Substitutions in a minibinder against a bacterial ester cyclase

The target is a bacterial ester cyclase with the sequence: MTINEMKRLARQSLELWSSESSGRAEDVFAPDYLNHQEPAAAGGTKGVNLDGWKGIVAECHTAFSDFDVTILTQIAEGDMVATRWQFGATQTGEYLGHPPSGKRATWTGIQIDRFADGKISESWVDWDKYRLFKDLDFLD

The starting minibinder has the sequence: SPEERLRRELEREARRVAREWRERNGEPPLNNPFFNEGLVQAARFLVEEKMEEHGDLGVSRAEYARAVFRFMREMLAQ

The predicted pose of the binder on its target:
Amino acid sequence: MTINEMKRLARQSLELWSSESSGRAEDVFAPDYLNHQEPAAAGGTKGVNLDGWKGIVAECHTAFSDFDVTILTQIAEGDMVATRWQFGATQTGEYLGHPPSGKRATWTGIQIDRFADGKISESWVDWDKYRLFKDLDFLD
Amino acid sequence: SPEERLRRELEREARRVAREWRERNGEPPLNNPFFNEGLVQAARFLVEEKMEEHGDLGVSRAEYARAVFRFMREMLAQ
Repeated sequence: MTINEMKRLARQSLELWSSESSGRAEDVFAPDYLNHQEPAAAGGTKGVNLDGWKGIVAECHTAFSDFDVTILTQIAEGDMVATRWQFGATQTGEYLGHPPSGKRATWTGIQIDRFADGKISESWVDWDKYRLFKDLDFLD
Repeated sequence: SPEERLRRELEREARRVAREWRERNGEPPLNNPFFNEGLVQAARFLVEEKMEEHGDLGVSRAEYARAVFRFMREMLAQ
């Protein structure tokens, strides 16, 4: 799999978050995909499988509308791609116990993807949660 | 019904978690988004754990997690 093909799939995986997305997760992610997330406060240490990832995206869209995705930069080495991205969205639903604010937030992050058998097999994501919360006025 | 049993177990566990948190920590910071993010993760964990024990009932994990999260907040506010 070429670097350009890996970069293209990494971009496609992020574009699935967009409100205008018509793509399919199965075209990008392996069936045994693992998204590494921080453990829950109750001590969960496992990441999220593909169905869990789909659920997180769907849940995000219950809280946010007009979801835009912008790819800012990409680097690749070996079987991995790092993608810096920007999300923009308007809070039109309840989020983290806060009623809809109608505010638009813009925040950035980095997704690191490992590829196997022509698809993304696992990801690590870190993103600017502080910027999201600040733009929504959740911080006092 | 199996779904009613699942709901009762989720409510029981959510109430226990909320009660124990208040006993250890006092007043919950219910408007703090980092605290609420932690509650969302705890709710998801409980739902996944109980649904695994009950088998596939054809219900939405996301909808149940939202309901458990809201219930935990209600219990913590008491």

All structures and binding effects described here are computed, and none has been checked by experiment.

The first mutant carries F69Q in helix 3 of the binder, where the phenylalanine rests against target loop residues L96 and G97. It is predicted to bind more weakly than the parent, meaning the best design so far, here the starting one. No reliable bound arrangement emerges, but a polar amide is probably a poorer partner for leucine than an aromatic ring. F69 stays.

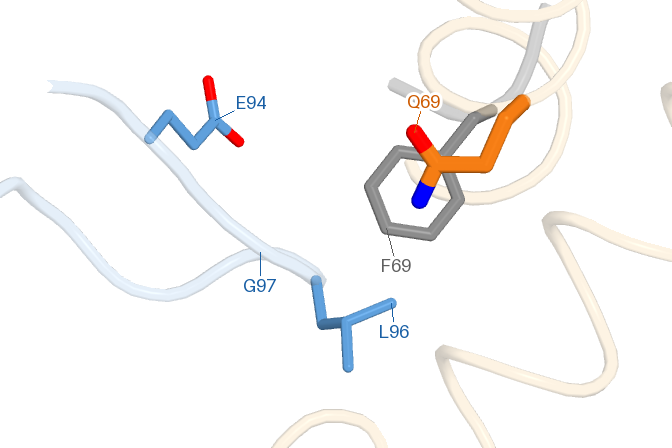
F69Q is shown with the old side chain in gray, the new one in orange, and target residues E94, L96 and G97 in blue. Here and below, any dashes link polar atoms that lie close in one sampled model; the text goes by what most predictions agree on, which may be fewer bonds.

The next mutant combines N36R and R66A. Binder N36, in helix 2, contacts target L96 and hydrogen-bonds to its backbone, while binder R66, in helix 3, lies against target E59 in a salt bridge. The pair is predicted to impair binding and is dropped. The new contacts are uncertain. A charge beside the leucine or the loss of a long polar side chain near the glutamate could be responsible.

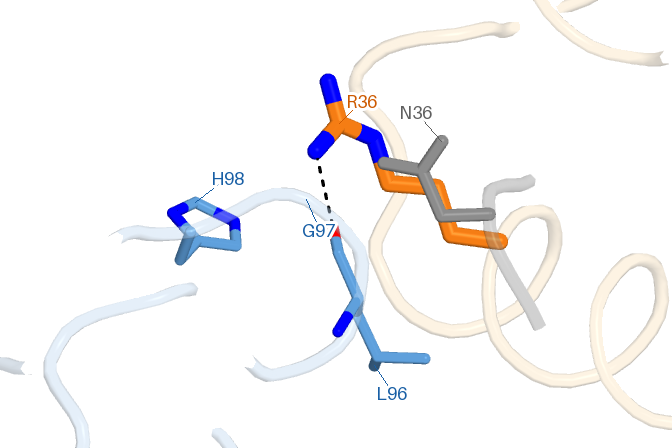
N36R is shown with target L96, G97 and H98.

N36L and R66Q alter the same two residues, the binder's partners for target L96 and E59. This mutant is predicted to bind more tightly and becomes the parent. Binder L36 lies against target L96, and binder Q66 hydrogen-bonds to target T62. The binder also shifts: its F34 gains contact with target K129 and Y130 and its R44 with target I56, while its F69 and R73 ease away from target G97. Pairing two leucines plausibly helps, though neither substitution can be credited alone. The original hydrogen bond and salt bridge appear dispensable, so their loss by itself is unlikely to explain the preceding result.

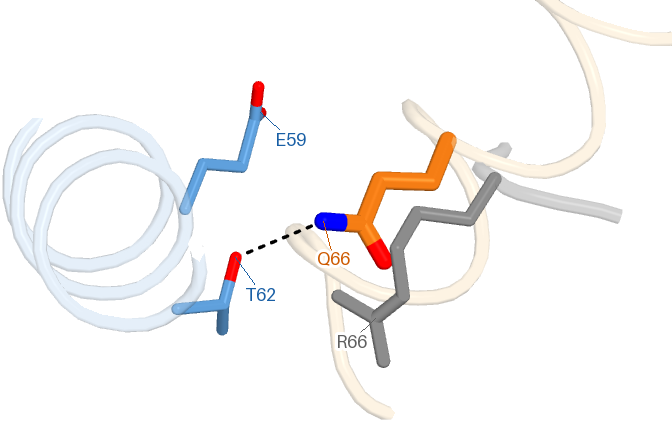
R66Q is shown with target E59 and T62.

Q41H and E52L both fall in binder helix 2. Q41 grazes the target's Q37 to A40 stretch and K129, and E52 just reaches target N49. Together they are computed to be strongly unfavorable, and neither is kept. With no dependable model of the complex, such light contacts leave the size of the effect unexplained.

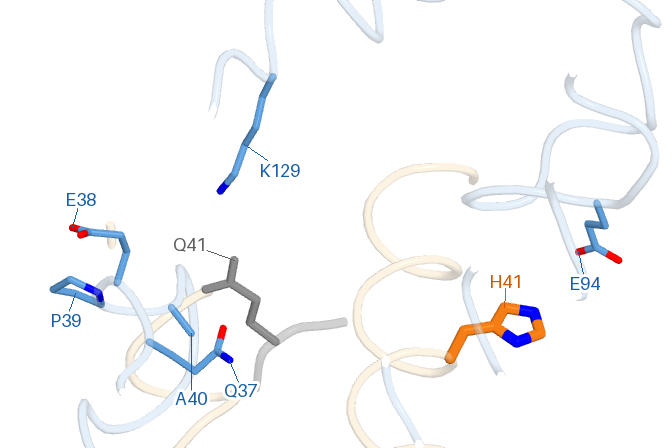
Q41H, superposed on the parent, is shown with target Q37, E38, P39, A40, E94 and K129.

R73Y replaces a helix 3 arginine that now only brushes target L96 and G97. The mutant is predicted to bind much more weakly, so the arginine remains. Its placement on the target is unresolved; a rigid ring may fit beside this loop less easily than a flexible chain.

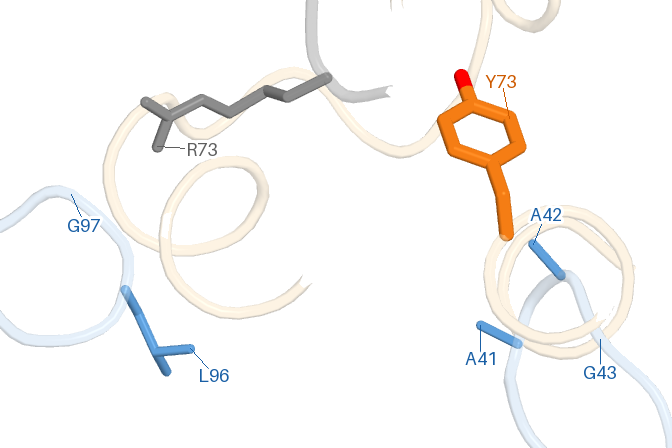
R73Y, superposed on the parent, is shown with target A41, A42, G43, L96 and G97.

F34L and E48D change widely separated sites on helix 2. Binder F34 nestles against the target's helical K129, Y130 and F133. Binder E48 lies along target V48 and N49, hydrogen-bonding to both the backbone and the side chain of N49. The combination is predicted to impair binding severely and is set aside. Its contacts cannot be assigned, but leucine offers less surface than phenylalanine, and aspartate, one methylene shorter than glutamate, may not reach the loop. Either could account for the loss.

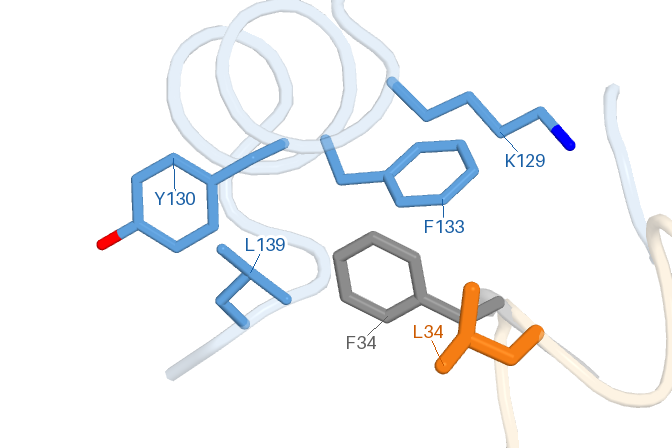
F34L, superposed on the parent, is shown with target K129, Y130, F133 and L139.

In helix 3, R61Y replaces an arginine that leans on target D51. Predicted binding is essentially unchanged, and the parent is retained. The tyrosine lies over target G52 and G55, while binder F45 loses contact with target K46. Glycines leave a flat patch on a helix that can accommodate a ring, so the new contacts may simply offset the old.

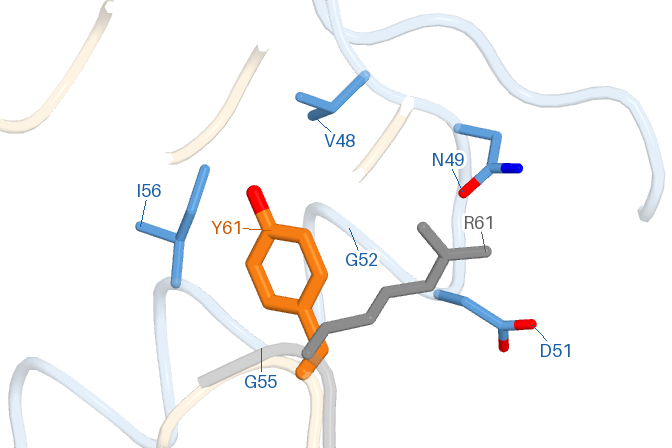
R61Y is shown with target V48, N49, D51, G52, G55 and I56.

E48Q returns to the binder glutamate that contacts target V48 and hydrogen-bonds to target N49. The substitution is computed to be favorable and is carried forward. Q48 still lies against both residues and now hydrogen-bonds to the backbone of target G47 as well as that of N49, giving up the bond to the N49 side chain. Binder E52 gains a hydrogen bond to target N49, and binder Q66 loses its bond to target T62. Glutamine keeps the reach of glutamate but can donate as well as accept hydrogen bonds, which probably suits an exposed loop backbone.

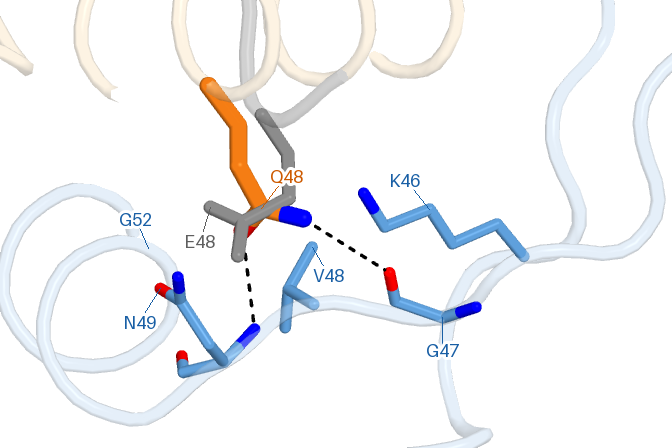
E48Q is shown with target K46, G47, V48, N49 and G52.

E37Y replaces a helix 2 glutamate that sits among target L96, K129 and F133 and forms a salt bridge with the lysine. This mutant is predicted to bind far more weakly and is discarded. No trustworthy complex is obtained. The likely causes are the loss of the lysine's charge partner and the bulk of a ring in a confined site.

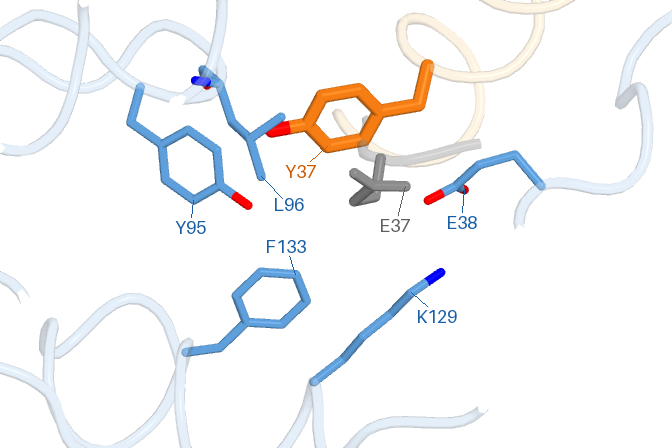
E37Y, superposed on the parent, is shown with target E38, Y95, L96, K129 and F133.

A42I enlarges an alanine in binder helix 2 that makes glancing contact with the target's own A42. Binding is predicted to be greatly impaired, and the alanine stays. The mutant has no well-defined position on the target. A branched side chain might crowd the interface or disturb the binder's own helices.

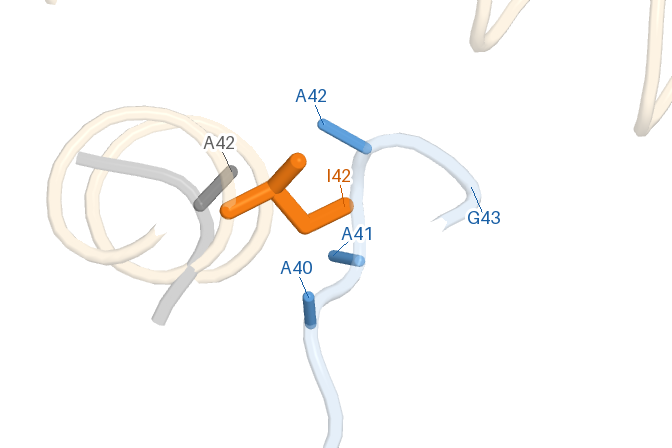
Binder A42I, superposed on the parent, is shown with target A40, A41, A42 and G43.

Q41R changes, this time alone, the binder glutamine that skims target E38, P39 and K129. It is computed to be highly unfavorable and is not adopted. Where the arginine would sit is unclear, and its charge may be unwelcome near the lysine. Since the mutant containing histidine here also fares poorly, limited room is a possible common cause.

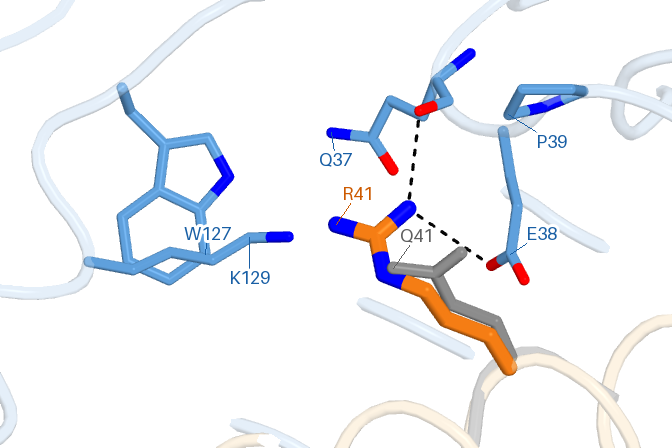
Q41R is shown with target Q37, E38, P39, W127 and K129.

E52F and R70Q each neutralize a binder charge. E52 now forms a salt bridge with target K46 alongside its hydrogen bond to N49, and R70, in helix 3, pairs with target E94. The double mutant is predicted to bind much more weakly, leaving the parent in place. Its bound geometry is uncertain, but neither new residue can form a salt bridge. That probably matters, although the share of each cannot be separated.

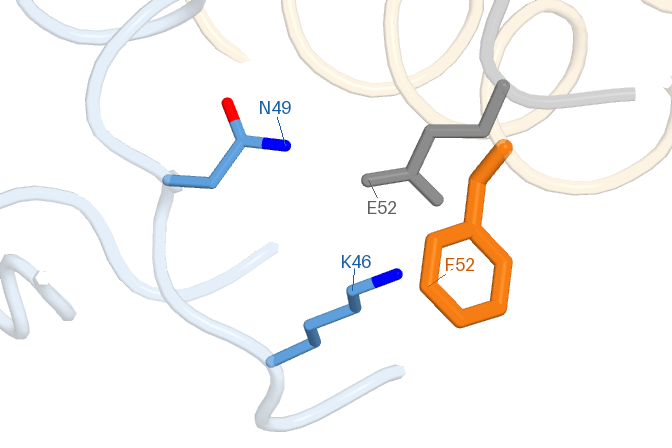
E52F, superposed on the parent, is shown with target K46 and N49.

F45W expands a helix 2 ring that, in this parent, lightly meets target K46. The substitution is predicted to impair binding sharply and is not kept. No clear binding mode is found, and the one light contact explains little; the larger indole may not fit between the two proteins.

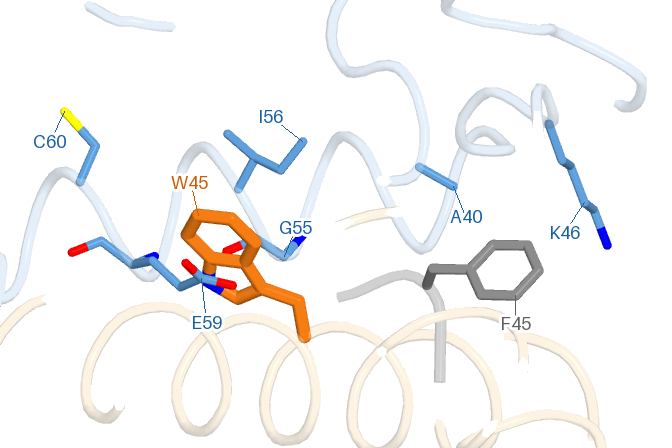
F45W, superposed on the parent, is shown with target A40, K46, G55, I56, E59 and C60.

V40M lengthens a helix 2 side chain that is in marginal contact with target E59 and L96. It is predicted to improve binding, and the mutant becomes the parent. M40 settles against target L96, while binder Q66 contacts target E59 and recovers its hydrogen bond to T62. The flexible, unbranched methionine probably spans a gap that valine leaves open.

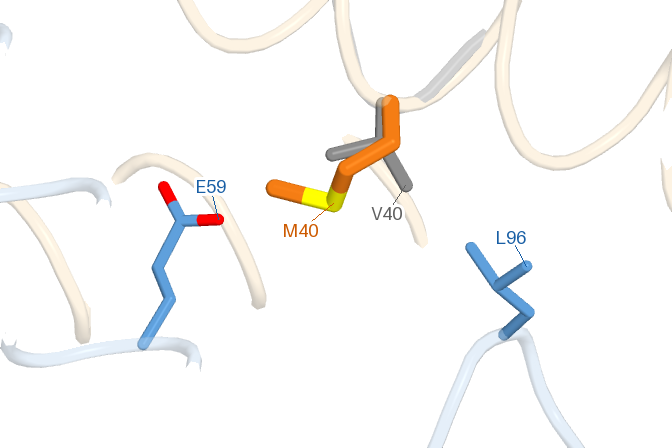
V40M is shown with target E59 and L96.

Another mutant joins F34V with A62L. Binder F34 now contacts target K129, Y130, F133 and L139, and binder A62, in helix 3, sits against target A58 and E59. The pair is computed to be very unfavorable and is rejected. V34 reaches only target F133, whereas L62 keeps both of the alanine's partners. Binder M40 gains contact with target E59, but binder Q66 loses its hold on target E59 and T62. The smaller hydrophobic contact at position 34 is a likely cause, consistent with the mutant containing F34L, though the leucine at 62 may also displace Q66.

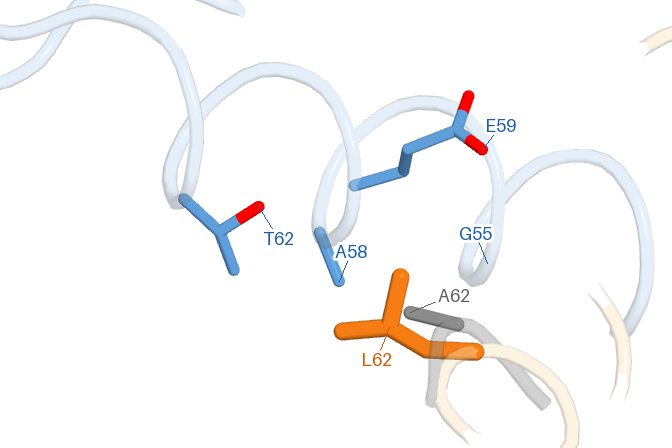
A62L is shown with target G55, A58, E59 and T62.

E37Y is then made in the parent that carries M40, where the glutamate still contacts target L96 and F133 and forms its salt bridge with K129. Once more the mutant is predicted to bind far more weakly, and E37 is retained. The complex again cannot be placed reliably, suggesting that the preference for this residue's charge or shape persists with methionine nearby.

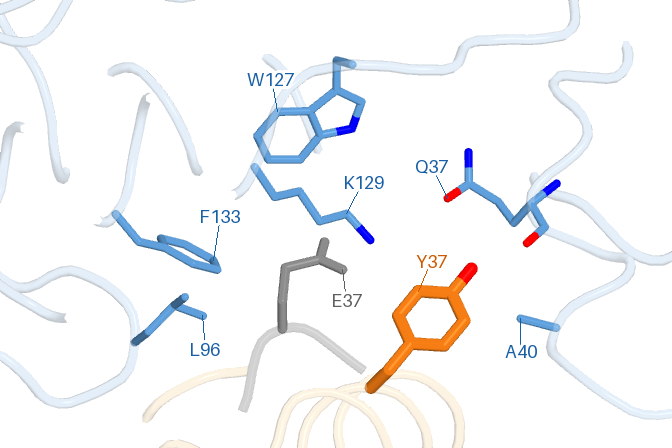
E37Y, superposed on the parent, is shown with target Q37, A40, L96, W127, K129 and F133.

The best design overall carries N36L, V40M, E48Q and R66Q. Its interface is modeled with confidence, and it is predicted to bind much more tightly than the starting design.

Its sequence is: SPEERLRRELEREARRVAREWRERNGEPPLNNPFFLEGLMQAARFLVQEKMEEHGDLGVSRAEYAQAVFRFMREMLAQ

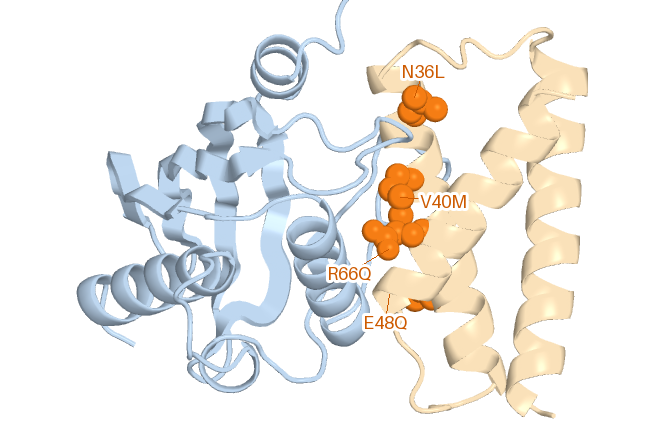
The final complex is shown with the target in pale blue, the binder in pale orange, and the side chains that differ from the start as orange spheres.

Against this target, the predictions favor nonpolar cover at two sites. Target L96 is best served by leucine at binder position 36, methionine at 40 and phenylalanine at 69. The target patch formed by K129, Y130, F133, F138 and L139 takes binder P33 and F34, and the ring at 34 appears worth keeping, although it is never changed alone. Binder E37 links the two sites and supplies a negative charge for target K129.

Elsewhere the predictions favor polar side chains of matching reach. Glutamine at binder position 48 suits the backbone of target G47 and N49, with binder E52 also bonding to N49 and binder F45 lying against target Q37 and K46 to V48. Along the target helix from D51 to T62, binder R61 and A62 make contact, binder Q66 hydrogen-bonds to T62, and binder R44 covers I56 and pairs with E59. Binder R70 provides the positive charge for target E94.

The predictions disfavor shrinking binder residue 34, shortening 48, making 69 polar, putting tyrosine at 37, or removing the charges at 52 and 70 together. A light contact does not imply spare room: the bulkier or more rigid residues tried at binder positions 41, 42, 45 and 73 all come with large predicted losses. Among such lightly engaged sites, only position 40 gives a predicted gain, with a flexible side chain that reaches a nearby hydrophobic partner.